Biochemist: The target is ribosome-binding factor A from Chloroflexota: MVERIKTILSELLLREIEDPRLQQVTITDVKLDNEISYANIYVNALGDENRRQEVMAGLERAKGFLRRELGKRIRVRSVPALIFHWDATLEYGERINRLIDSLDIPPETEDDRDEFEPDELD

The starting minibinder is: HLPPATPVQRRWYERKLAELKDNLVVSKAARAEESSNDMIAYFSMLISKLEAAIAKVENRLAQ

Computed backbone of the complex, before any changes:
């Protein structure tokens, strides 16, 4: 069930949602309660705090549409309510992997390092 | 086979080592707050990667 909900919602976000705030959003995890009353949907997208706020607001706006379309496809007696969470855990893990990968290519001089990296805001 | 780190590389590795150690502390604290076995396993994998990276950098700086 969890994997099917994840697949269906991912396809809906990719193909059926035209809201530009919801482009390139990834569902990273889905967790159900035992009674299937709530589906906890974890999401991520590349960007800063403003991007996170855009995504979360867009998902709340689209929640009713997404729940209705999910219900058409999973054919259960009661469609779970959708609860959206920002998944900072996987974003954090990606930062760790990038940090570790950067160790393979040390600078040879300070000029090679591009010390100011003006577009890099961590 | 690798030559010793240059002075520029040494300073860079020292900064990266500090970042790795800070993230190790953060990852351990995050794991301690998790109740999901899957998330505990995820953080344990990150911690293992960080520990291996720290060891590599410390060995590199020892040369």
């Amino acid at each position: 069930m969890v994997e099917r909900i994840k697949t269906i919602l991912s396809e809906l976000l990719l193909r059926e949602i035209e809201d530009p705030r919801l482009q390139q959003v990834t569902i990273t995890d889905v967790k159900l309660d035992n009674e299937i009353s709530y589906a906890n949907i974890y999401v991520n997208a590349l960007g800063d705090e403003n991007r996170r706020q855009e995504v979360m607001a867009g998902l709340e706006r689209a929640k009713g549409f997404l729940r209705r379309e999910l219900g058409k496809r999973i054919r259960v007696r009661s469609v779970p309510a959708l609860i959206f969470h920002w998944d900072a855990t996987l974003e954090y893990g990606e930062r760790i992997n990038r940090l570790i990968d950067s160790l393979d290519i040390p600078p040879e001089t300070e000029d090679d390092r591009d010390e100011f990296e003006p577009d890099e805001l961590d | 086979h690798l030559p010793p780190a240059t002075p520029v590389q040494r300073r860079w590795y020292e900064r990266k080592l500090a970042e790795l150690k800070d993230n190790l502390v953060v990852s351990k604290a995050a794991r301690a707050e998790e109740s999901s076995n899957d998330m505990i396993a995820y953080f344990s994998m990150l911690i293992s990667k960080l520990e291996a990276a720290i060891a590599k950098v410390e060995n590199r700086l020892a040369q």

All structures and outcomes here are computed predictions, not experimental measurements.

What does E34R do in the binder's loop?

Structural biologist: E34 has no stable contact with the target. With arginine, predicted affinity increases, and this design becomes the reference. R34 forms salt bridges with target D29 and D87 and a hydrogen bond to T89, while binder S35 and S36 gain backbone hydrogen bonds to D29. A positive charge probably suits this acidic patch better than a negative one.

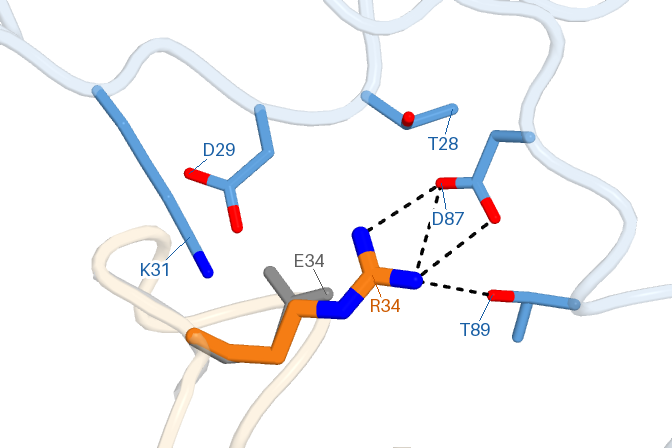
E34R near target D29, D87 and T89, with the old side chain gray, the new one orange and target residues blue. Dashes in these pictures mark polar contacts in a single prediction; the description keeps to bonds found in a majority of the models.

Biochemist: What about T6H/Y42L/K49Y/A53M?

Structural biologist: Binder Y42, K49 and A53 contact target T89, N97 and I100 respectively, while T6 has no regular partner. Predicted binding is much weaker. L42 only grazes T89, Y49 and M53 both meet I100, and binder K56 loses its salt bridge to target D104. Crowding around I100 or the lost ring at 42 could be responsible.

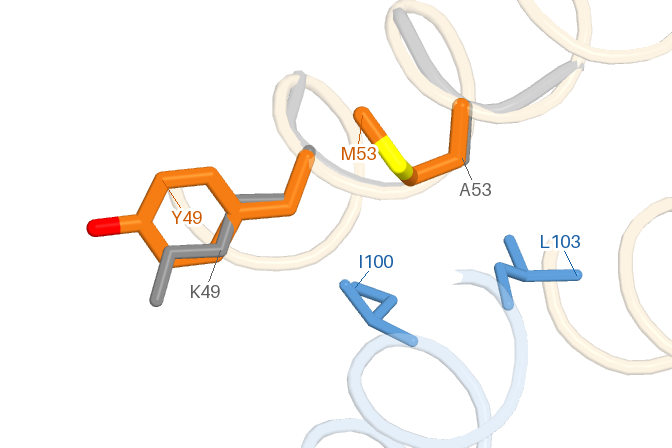
A53M and K49Y beside target I100 and L103.

Biochemist: And W12F/E33Q?

Structural biologist: W12 lies against target S102, L103, P106 and P107, and E33 makes a backbone hydrogen bond to target K31. Predicted binding is essentially unchanged, so the reference stays. Q33 hardly reaches K31, and F12 keeps only the prolines, which may be the ring's main partners.

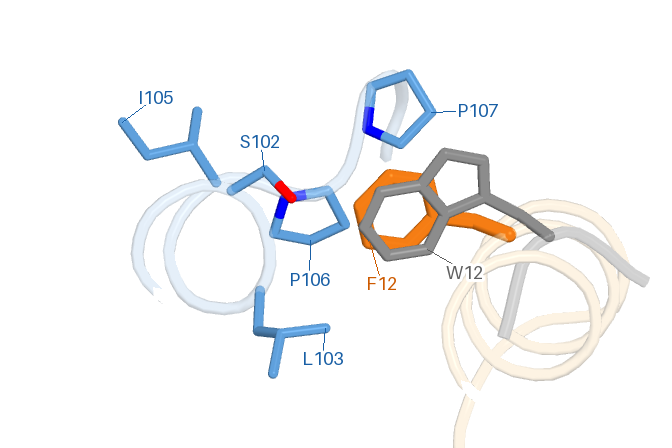
W12F with target S102, L103, P106 and P107.

Biochemist: How does W12Y/R34N fare?

Structural biologist: W12 covers those prolines, and R34 bridges target D29 and D87. This design is expected to be a much weaker binder. It has no reliable modelled placement, so its contacts cannot be read. Losing arginine's charge is a plausible cause, though tyrosine may contribute.

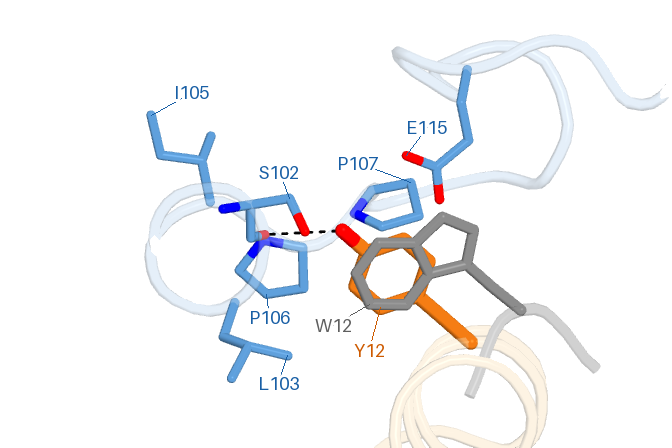
W12Y with target L103, P106 and P107.

Biochemist: What happens with K49M alone?

Structural biologist: K49 hydrogen-bonds to target N97. Predicted affinity is about the same, and the change is set aside. M49 rests on target I100, perhaps trading a polar contact for a hydrophobic one of similar worth.

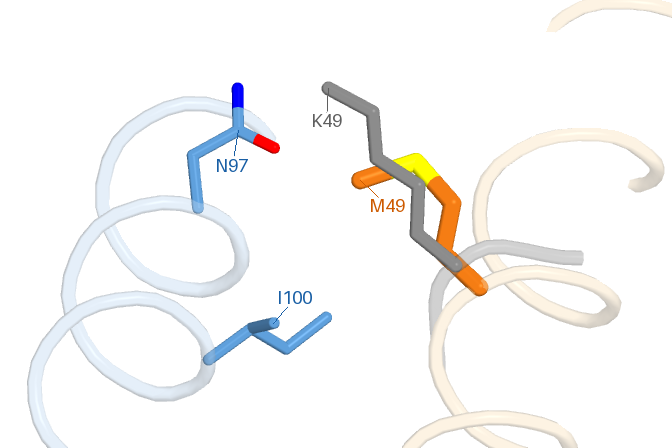
K49M beside target N97 and I100.

Biochemist: And W12F/N23E?

Structural biologist: W12 sits on the target's proline pair, while N23 hydrogen-bonds to target Y92 and touches I96. Predicted binding is effectively unchanged, and neither change is kept. F12 again holds the prolines, and E23 preserves the bonds to Y92, so both seem adequate substitutes.

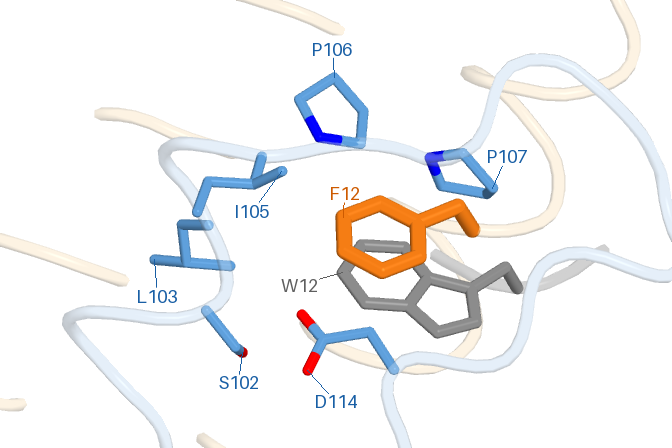
W12F near target S102, L103, P106 and P107.

Biochemist: What does K49R/L50M do?

Structural biologist: K49 bonds to target N97, and L50 leans on target I96. Predicted affinity stays level, so the reference stands. Both contacts survive, and R49 adds a salt bridge to target D101. Binder S36 loses its hold on target D29, however, possibly offsetting that gain.

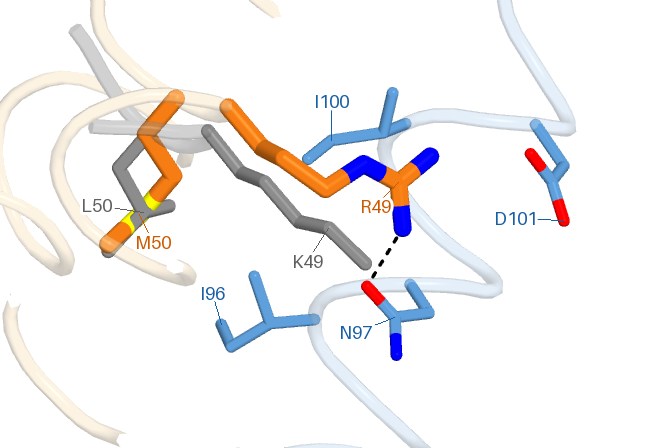
K49R and L50M with target I96, N97, I100 and D101.

Biochemist: How about K56R?

Structural biologist: K56 forms a salt bridge with target D104. Predicted binding is about the same, and lysine stays. Arginine keeps the bridge and also reaches target L103, which apparently adds little.

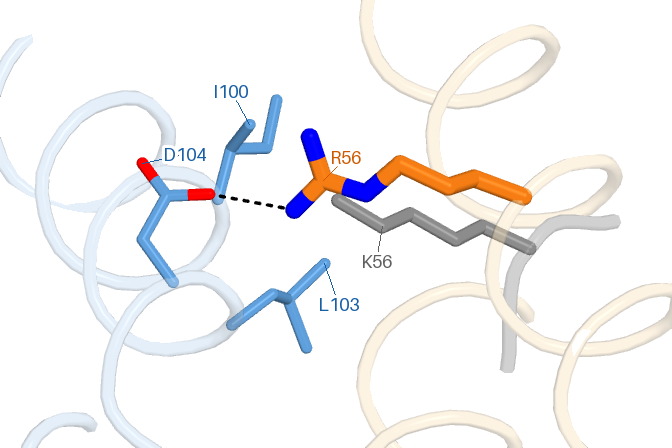
K56R near target I100, L103 and D104.

Biochemist: And D38E/K49S?

Structural biologist: D38 just brushes target K6, and K49 has its bond to target N97. Predicted binding is practically unchanged, so neither is adopted. E38 finds no lasting partner, and S49 scarcely meets target I100, suggesting that the N97 bond is dispensable.

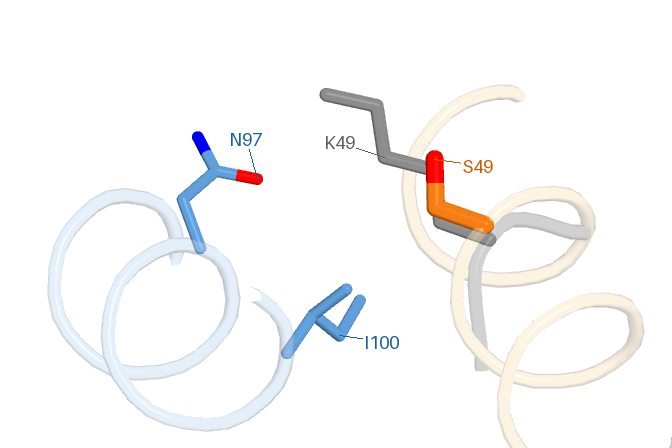
K49S beside target N97 and I100.

Biochemist: What comes of Y13F/K16T/V26M/F43Y?

Structural biologist: On the target, Y13 touches P106, K16 touches L99 and L103, V26 touches Y92, and F43 spans T89 and Y92. Predicted affinity is similar, leaving the reference in place. F13 adds L103 and Y43 hydrogen-bonds to T89, but T16 and M26 make only marginal contact. Gains and losses may cancel.

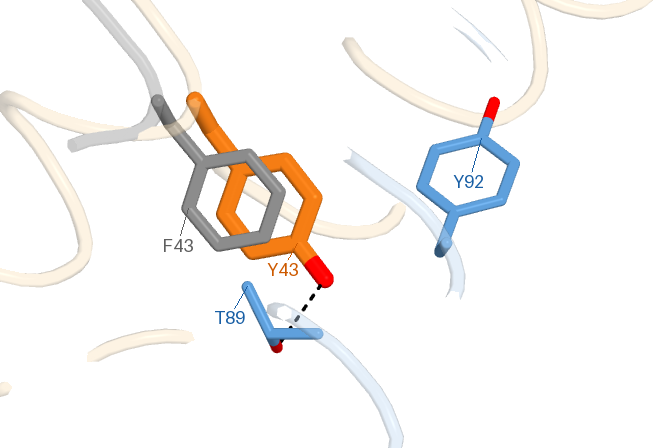
F43Y with target T89 and Y92.

Biochemist: What about R34H/Y42E?

Structural biologist: R34 pairs with target D29 and D87, and binder Y42 rests on target T89. Predicted affinity decreases. H34 offers hydrogen bonds in place of salt bridges, E42 hardly meets T89, and binder F43 and L46 lose target Y92. Histidine's mostly neutral state and the loss of aromatic packing could both matter.

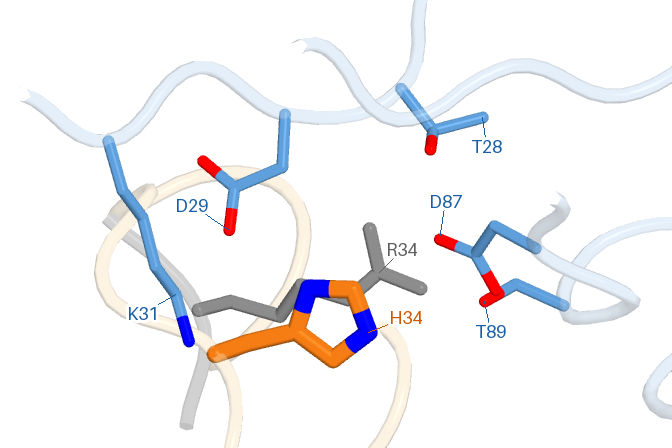
R34H near target D29, D87 and T89.

Biochemist: And K16W/E19I/L20Y/A53W?

Structural biologist: The first three original residues all touch target L99, and A53 faces target I100. Predicted binding is greatly reduced. No trustworthy arrangement of the complex emerges, so I can only suggest that the bulky rings overfill the space against the target helix.

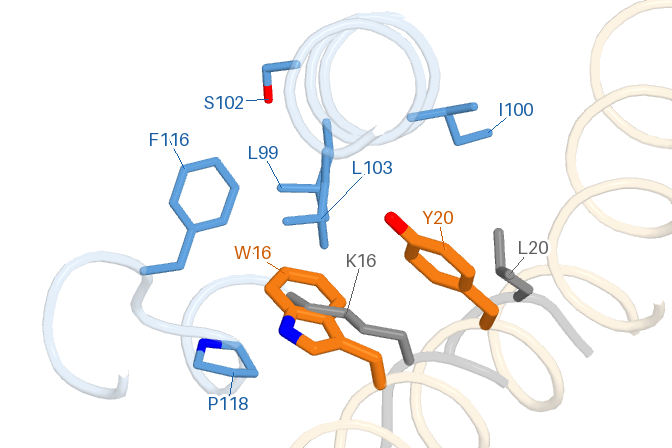
K16W and L20Y with target L99, I100 and L103.

Biochemist: How does E19K/R34L/S35D/F43I compare?

Structural biologist: E19 touches target L99, R34 and S35 engage the acidic patch, and F43 covers target T89 and Y92. Predicted affinity is lower. K19 still meets L99, but L34 cannot form salt bridges, D35 loses the backbone bond to target D29, and I43 misses Y92. A loop that is now more negative probably suits the patch poorly, though the missing ring may also count.

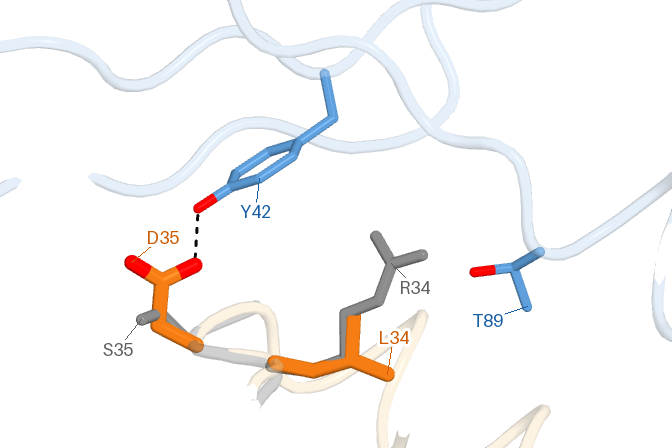
R34L and S35D with target Y42 and T89.

Biochemist: What does V8R/M39R/Y42F/K49M do?

Structural biologist: In the reference, still the E34R design, these residues contact target E110, T28, T89 and N97 respectively. Predicted binding is improved, making this the new reference. R39 forms a salt bridge with target D87, and F42 spreads across target T89, L90 and G93. M49 meets target I100, while R8 only skims target E108 and D111. K49M alone makes little difference, so the added charge pair and broader ring packing are likelier explanations, though neither is isolated.

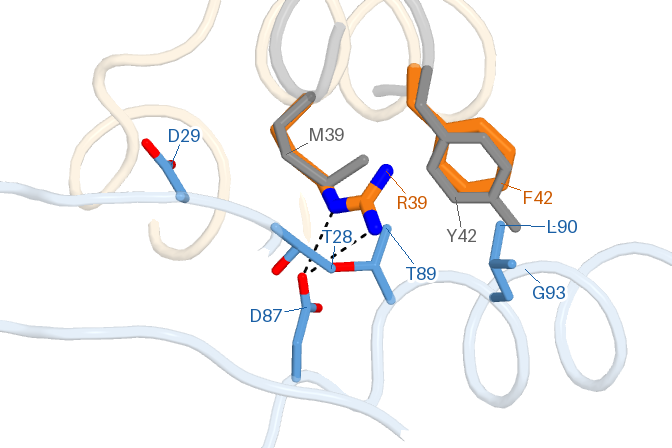
Y42F and M39R near target D87, T89, L90 and G93.

Biochemist: And R34K?

Structural biologist: R34 now lies against the target's Y42, besides bonding to D29, D87 and T89. Predicted binding is weaker with lysine, which loses both salt bridges and merely brushes T89. Charge alone seems insufficient: arginine's longer reach and broad guanidinium group probably let it engage several partners at once.

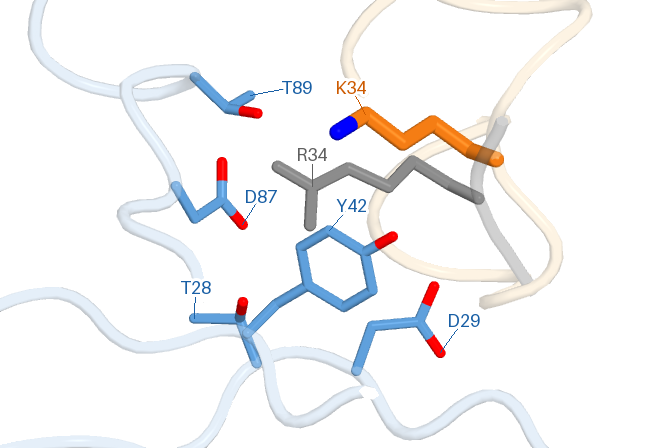
R34K with target D29, Y42, D87 and T89.

Biochemist: What happens with F43K?

Structural biologist: F43 sits against target T89 and Y92. Predicted affinity is far lower. K43 makes no persistent contact, and binder V26 also loses Y92. The ring likely supports a hydrophobic cluster that a flexible, charged side chain cannot maintain.

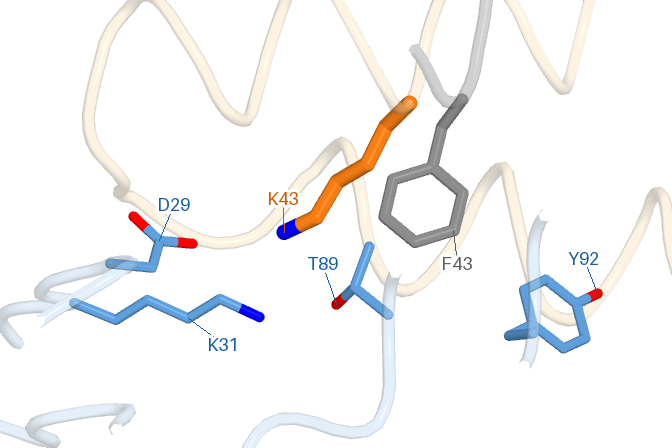
F43K near target D29, K31, T89 and Y92.

Biochemist: How about W12F/A32K?

Structural biologist: W12 contacts target S102, L103, I105 and both prolines, and A32 makes a backbone hydrogen bond to target K31. This design is expected to be a stronger binder and becomes the reference. F12 keeps just the prolines and K32 keeps the same backbone bond, so the contacts do not explain the gain.

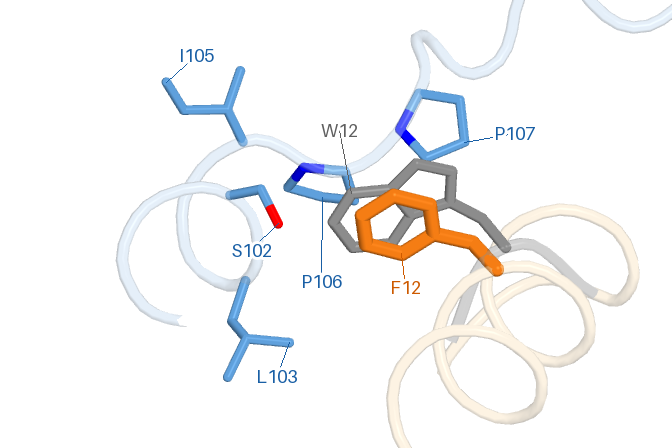
W12F with target S102, L103, I105, P106 and P107.

Biochemist: Which design is best overall?

Structural biologist: That one, which carries V8R/W12F/A32K/E34R/M39R/Y42F/K49M and has much higher predicted affinity than the start: HLPPATPRQRRFYERKLAELKDNLVVSKAARKERSSNDRIAFFSMLISMLEAAIAKVENRLAQ

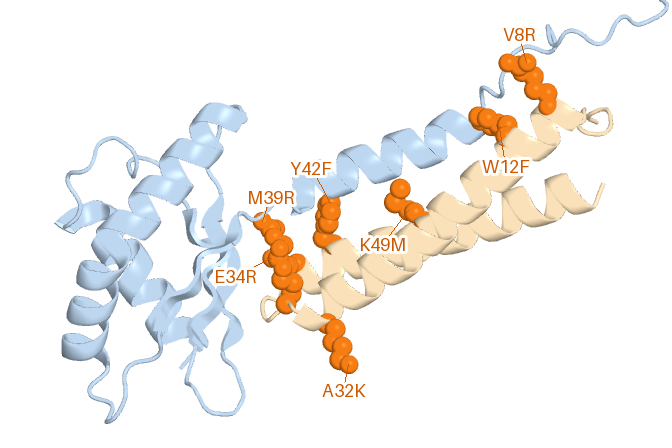
The whole final complex, with the target pale blue, the binder pale orange and side chains that differ from the start as orange spheres.

Biochemist: So what does this target want from a binder?

Structural biologist: The predictions favor arginine at binder position 34, facing target D29 and D87, with backbone hydrogen bonds from the neighboring serines and possibly help from another arginine at 39. They also favor aromatic rings at 42 and 43 against the target helix around T89 to G93, where binder N23 and S27 hydrogen-bond to target Y92.

Farther along, binder L20, L46, L50, A53 and V57 cover the target's hydrophobic stripe of I96, L99, I100 and L103, and phenylalanine at 12 suffices for target P106 and P107. Binder position 49 is permissive, accepting lysine, arginine, methionine or serine.

The predictions argue against replacing R34, even with lysine, and against lysine at 43. Less certainly, since those changes come in groups, they discourage removing the ring at 42 or crowding the stripe with bulky residues, including at 53.